# Edits to a nanobody directed at an AlpA family regulator

The target is the AlpA family transcriptional regulator from *Pelomonas saccharophila*.

Target sequence: MARLLRIESVLAQTGQARTTHYECVAAGTMTSPIKIGPRASAWPDDEVDAIVKARIGGATDDDLRRLVTRLHAERKALAAQREASHAA

Starting nanobody sequence (numbered sequentially, as is the target): QVQLVESGGGLVQAGDSLRLSCAASGRTFSDYSMGWFRQALGKEREFVAVIMWIDDFTYYTDSVKGRFTISRDNAKNTVYLQMNSLKPEDTAVYYCARGDEFGVIRPDGLQPDVYWGQGTQVTVSS

All structures and binding effects described here are predicted by computation, and none has been measured.

## 1. Position 112

The first variant has glutamate in place of the binder's Pro112, a CDR3 residue with no stable target contact. Predicted affinity is essentially unchanged, and the starting design remains the parent sequence. The glutamate finds no steady partner either, which probably explains the tolerance.

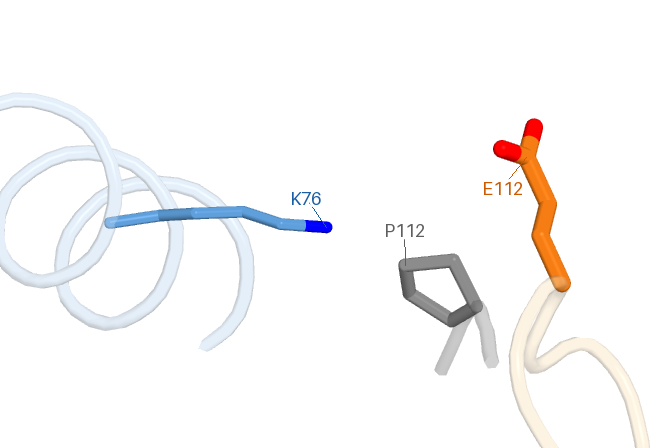
Glutamate (orange) in place of Pro112 (gray), with the target's Lys76 in blue. Throughout, dashed lines are the polar contacts of just the one model drawn; the text follows the consensus of the predictions, so the two can differ.

## 2. Positions 30 and 57

This variant has glutamine in place of Ser30, which grazes target Lys35 from CDR1, and aspartate in place of Phe57, which rests against target Thr19 and Tyr22 from CDR2. It underperforms in silico and is dropped. No reliable pose emerges. Exchanging a packed ring for a charge is a plausible cause, but the edits cannot be separated.

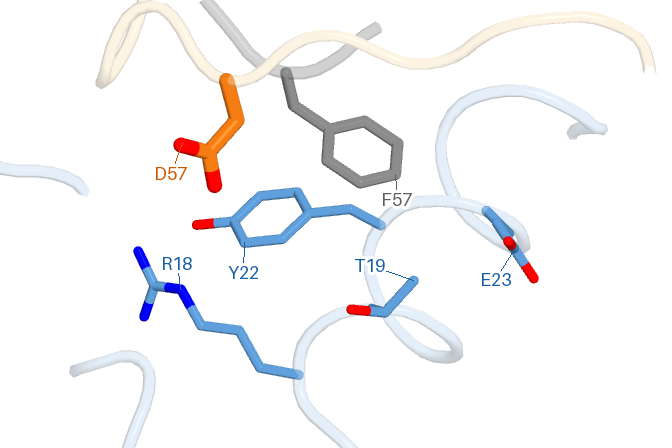
Aspartate in place of Phe57, with target Arg18, Thr19, Tyr22 and Glu23.

## 3. Positions 54 and 106

The edits are serine in place of Ile54 (CDR2) and glutamine in place of Arg106 (CDR3). The isoleucine contacts target Tyr22 and Ser41, while the arginine lies against target Gly28 and Arg65 and hydrogen-bonds to Thr69. Predicted affinity falls, and neither edit is kept. The pose is uncertain, though either smaller, polar replacement could sacrifice packing.

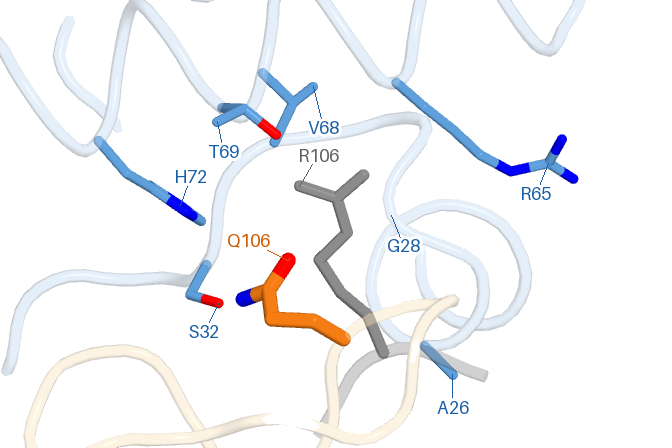
Glutamine in place of Arg106, with target residues including Gly28, Arg65 and Thr69.

## 4. Position 113

Glutamate stands in place of Asp113, a CDR3 residue that forms a salt bridge with target Lys76. The modelled interaction is about as strong as before, and the parent sequence stays. The glutamate holds no lasting contact, suggesting that this bridge contributes little.

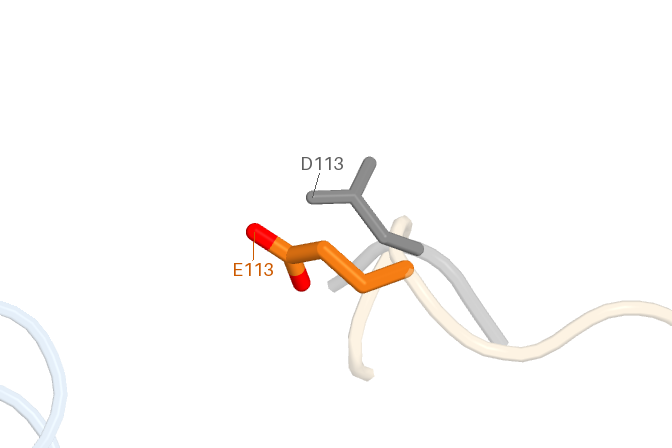
Glutamate in place of Asp113, with the old binder laid onto the new pose and no target residue near enough to draw.

## 5. Position 54

This variant carries tyrosine in place of Ile54, which touches target Tyr22 and Ser41. It performs on a par with the parent sequence in silico and is not adopted. The ring meets target Tyr22 and Pro33. The binder's Met52 shifts from target Tyr22 to Ala26, and its Phe57 leaves target Thr19, so gains and losses may cancel.

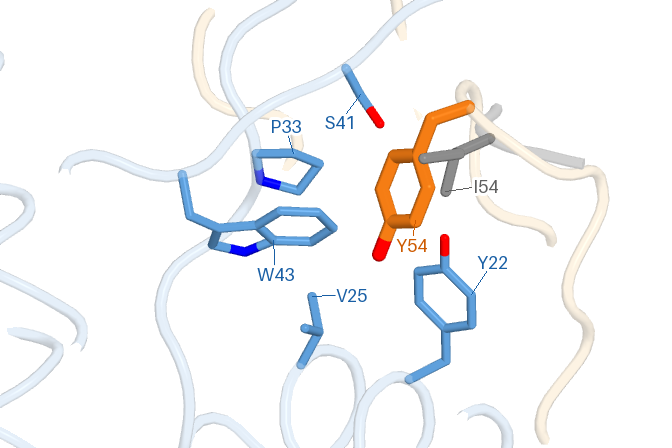
Tyrosine in place of Ile54, with target Tyr22, Val25, Pro33, Ser41 and Trp43.

## 6. Positions 57 and 107

Tyrosine in place of Phe57 accompanies leucine in place of Pro107 (CDR3). The phenylalanine sits against target Thr19 and Tyr22, and the proline against target Ala26 and Ala27. By the model, the variant is less likely to bind, and it is discarded. Without a dependable pose, contacts cannot show which edit is responsible.

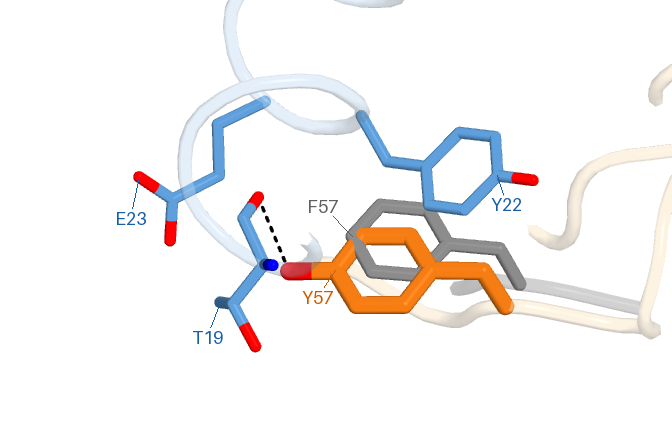
Tyrosine in place of Phe57, with target Thr19, Tyr22 and Glu23.

## 7. Position 102

The edit is leucine in place of Phe102, a CDR3 residue that lies against target His72, Arg75 and Lys76 and makes a backbone hydrogen bond to Ser32. Predicted affinity holds roughly level, and the parent sequence is retained. Leucine preserves these contacts except Arg75, while the binder's Val104 moves from target Ser32 to His72. A smaller hydrophobic group appears adequate in this setting.

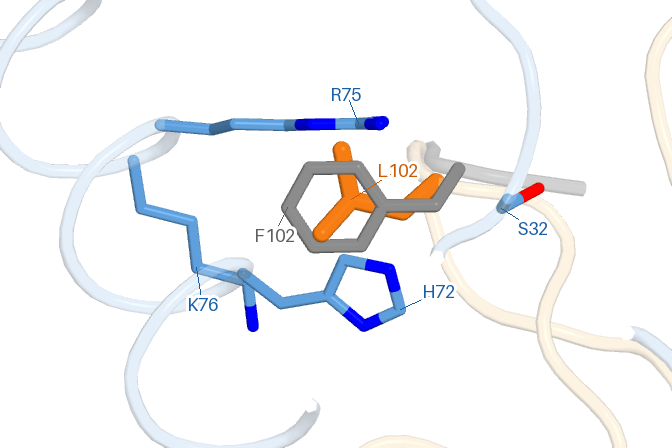
Leucine in place of Phe102, with target Ser32, His72, Arg75 and Lys76.

## 8. Positions 59 and 102

This variant combines phenylalanine in place of Tyr59, which contacts target Glu23 from CDR2, with arginine in place of Phe102, the ring against target His72, Arg75 and Lys76. The modelled interaction gets weaker, and both edits are dropped. The binder cannot be placed with confidence. Arginine may be repelled by that basic patch, although its effect is not isolated.

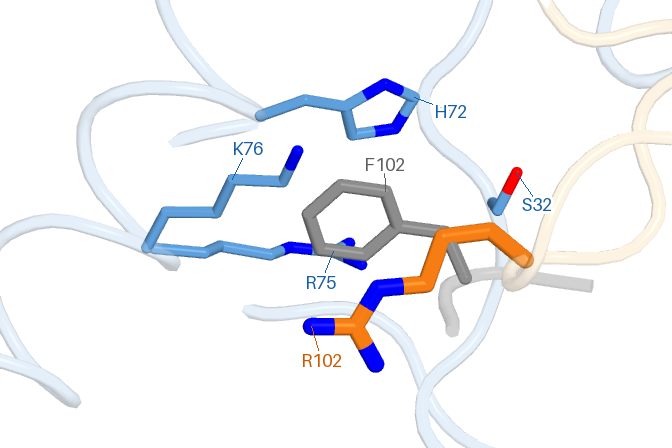
Arginine in place of Phe102, with target Ser32, His72, Arg75 and Lys76.

## 9. Positions 31 and 106

The edits are leucine in place of Asp31, the CDR1 salt-bridge partner of target Lys35, and asparagine in place of Arg106, which reaches target Gly28, Arg65 and Thr69. Predicted affinity is lower, so the parent sequence stands. No trustworthy pose is available. Leucine cannot form the bridge and asparagine lacks arginine's reach, and either loss could matter.

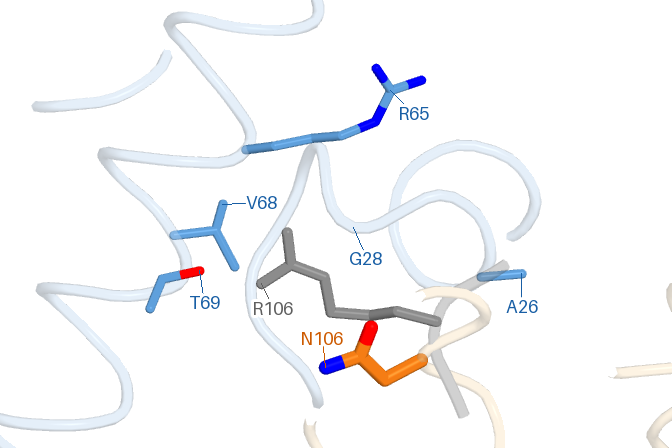
Asparagine in place of Arg106, with target Ala26, Gly28, Arg65, Val68 and Thr69.

## 10. Position 54

Methionine goes in place of Ile54, the neighbour of target Tyr22 and Ser41. The variant is about as likely to bind, by the model, and is not carried forward. Methionine touches target Pro33 instead, and the binder's Trp53 loses target Ser41. The flexible chain seems to relocate the packing without improving it.

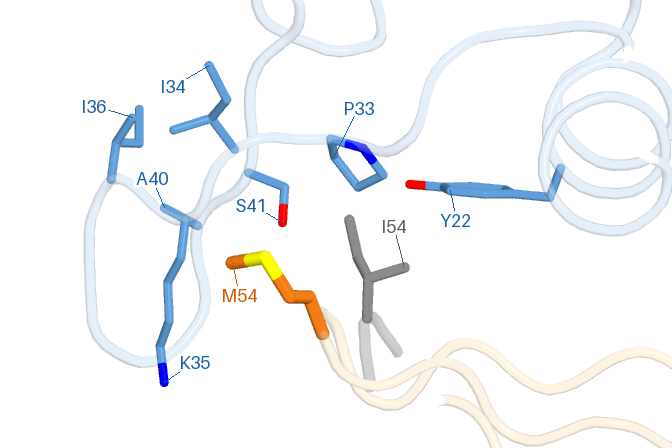
Methionine in place of Ile54, with target residues including Tyr22, Pro33 and Ser41.

## 11. Position 54

This variant carries phenylalanine in place of Ile54, again changing the residue against target Tyr22 and Ser41. Predicted affinity rises, and the variant becomes the parent sequence. The ring contacts target Tyr22, Val25, Pro33 and Trp43. The binder's Asp55 now rests on target Tyr22, which its Met52 leaves for Ala26. A nonpolar ring probably fills this hydrophobic hollow better than isoleucine or methionine, whereas tyrosine's hydroxyl may prevent equally deep seating.

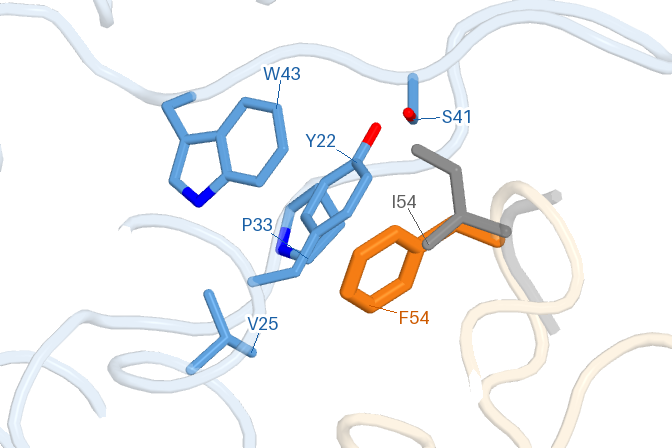
Phenylalanine in place of Ile54, with target Tyr22, Val25, Pro33, Ser41 and Trp43.

## 12. Positions 59 and 106

Leucine in place of Tyr59 accompanies tyrosine in place of Arg106. In the current parent sequence, Tyr59 contacts target Glu23 and Ala26, while Arg106 touches target Gly28 and hydrogen-bonds to Thr69. The variant outperforms in silico, and both edits are carried forward.

Leu59 only brushes the target, but Tyr106 covers target Ala26, Ala27 and Gly28. The binder's Phe102 regains its backbone hydrogen bond to target Ser32, and its Pro107 loses target Ala27. A flat ring may suit these small residues, and removing a positive charge near target Arg65 may help, but neither edit can be credited alone.

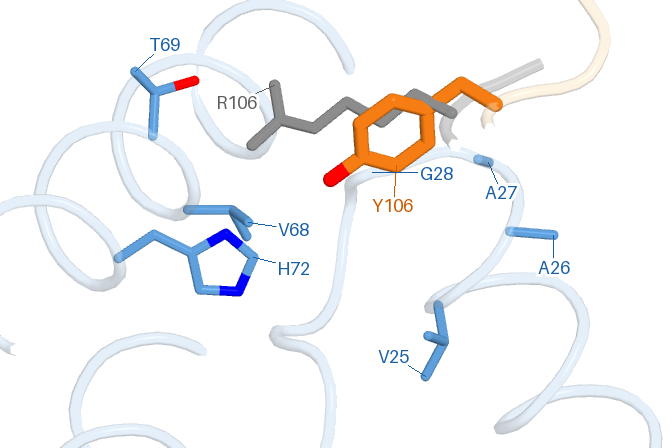
Tyrosine in place of Arg106, with target residues including Ala26, Ala27, Gly28 and Thr69.

## 13. Position 102

Leucine in place of Phe102 recurs on the new parent sequence, where the old residue still contacts target His72, Arg75 and Lys76 and bonds to Ser32. This time predicted affinity falls, and phenylalanine stays. Leucine retains only His72 and loses the backbone hydrogen bond. The earlier tolerance apparently depended on the surrounding binder residues.

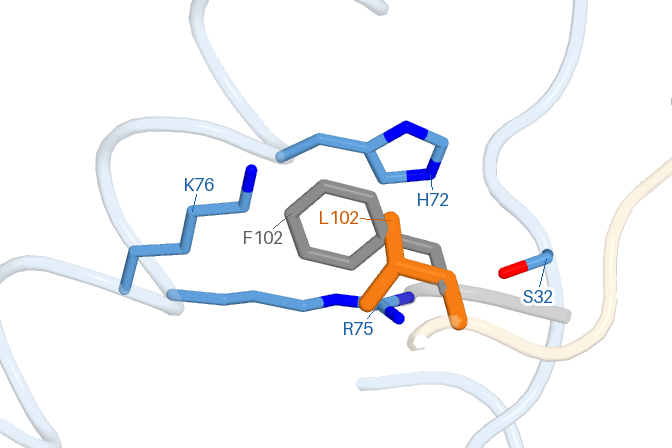
Leucine in place of Phe102, with target Ser32, His72, Arg75 and Lys76.

## 14. Position 106

The edit is threonine in place of Tyr106, which spans target Ala26, Ala27 and Gly28. The modelled interaction gets weaker, and the edit is dropped. Threonine touches Ala27 and forms a main-chain hydrogen bond with Ala26 but misses Gly28, while the binder's Trp53 loses target Ser41. The new bond seemingly cannot replace the ring's broad coverage.

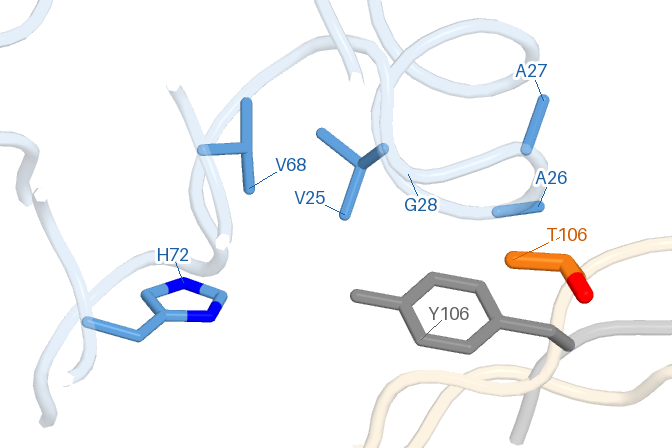
Threonine in place of Tyr106, with target residues including Ala26, Ala27 and Gly28.

## 15. Position 52

This variant has tryptophan in place of Met52, a CDR2 residue resting on target Ala26. Predicted affinity falls sharply, and methionine is retained. Tryptophan contacts target Val25 and Ala26, while the binder's Phe54 trades target Val25 for Ser41. The bulky indole may crowd Phe54 from its seat, although the contacts alone do not explain so large a loss.

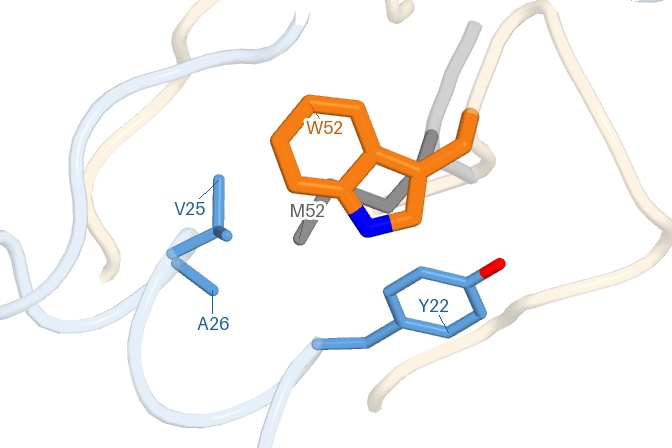
Tryptophan in place of Met52, with target Tyr22, Val25 and Ala26.

## 16. Positions 55 and 106

The edits are glutamate in place of Asp55 (CDR2) and serine in place of Tyr106. The aspartate forms a salt bridge with target Arg18 and both touches and hydrogen-bonds to Tyr22, while the tyrosine covers target Ala26 through Gly28. The variant underperforms in silico and is set aside. Glutamate keeps the Tyr22 contacts but loses the bridge, and serine merely grazes Ala26. Either loss could account for the result.

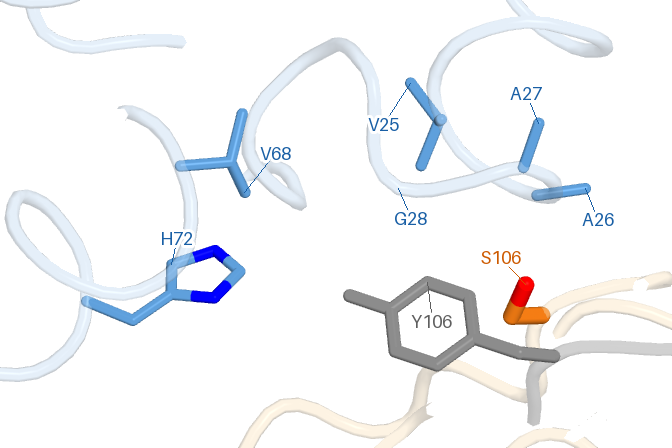
Serine in place of Tyr106, with target residues including Ala26, Ala27 and Gly28.

## 17. Position 107

Methionine goes in place of Pro107, which now makes only marginal contact with target Ala26. The modelled interaction gets stronger, and the edit is kept. Methionine lies against target Ala26 and Ala27 and forms a main-chain hydrogen bond with Ala26, plausibly through the amide hydrogen that proline lacks. The binder's Leu59 also gains target Glu23, while target Arg65 gains packing from the binder's Tyr106 and a salt bridge from its Asp108.

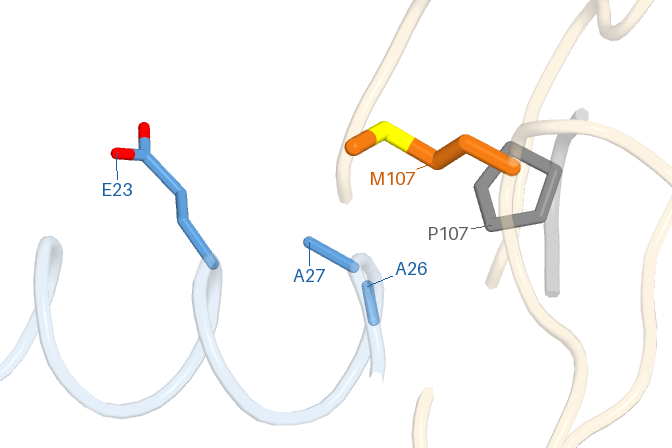
Methionine in place of Pro107, with target Glu23, Ala26 and Ala27.

## Final design and predicted preferences

The best design is variant 17, which carries Phe54, Leu59, Tyr106 and Met107. Its predicted affinity is far higher than the starting design's, and its interface is modelled with confidence.

Final sequence: QVQLVESGGGLVQAGDSLRLSCAASGRTFSDYSMGWFRQALGKEREFVAVIMWFDDFTLYTDSVKGRFTISRDNAKNTVYLQMNSLKPEDTAVYYCARGDEFGVIYMDGLQPDVYWGQGTQVTVSS

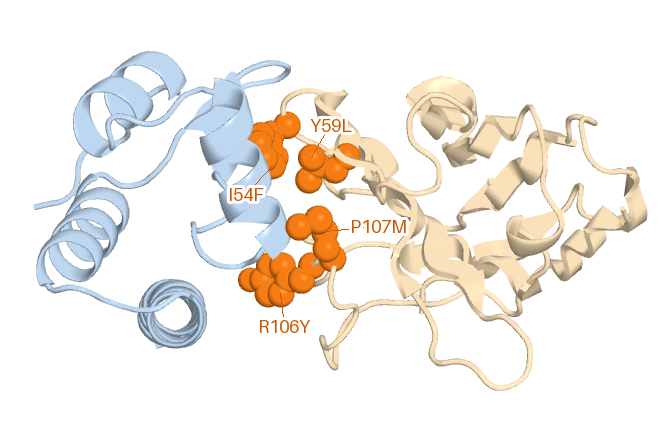
The whole final complex, with the target pale blue, the binder pale orange and side chains that differ from the start as orange spheres.

In CDR2, the predictions favor a nonpolar aromatic ring at 54, facing target Tyr22, Val25, Pro33 and Trp43, with Trp53 and Phe57 packed alongside. In CDR3, they favor phenylalanine at 102 against target His72, Arg75 and Lys76, and tyrosine at 106 beside target Gly28 and Arg65. At 107 they favor methionine, which offers hydrophobic packing and a backbone free to bond with target Ala26. Leucine is accommodated at 59, though its own contribution is unknown.

Acidic binder residues complete the modelled interface: Asp31, Asp55, Glu101 and Asp108 pair with target Lys35, Arg18, Lys76 and Arg65, respectively.

The predictions argue most strongly against tryptophan's bulk at 52, and also against smaller side chains at 102 and 106 once Phe54, Leu59 and Tyr106 are present. More tentatively, because the evidence comes from paired edits, they disfavor aspartate at 57, serine at 54, arginine at 102 and losing the salt bridges at 31 and 55.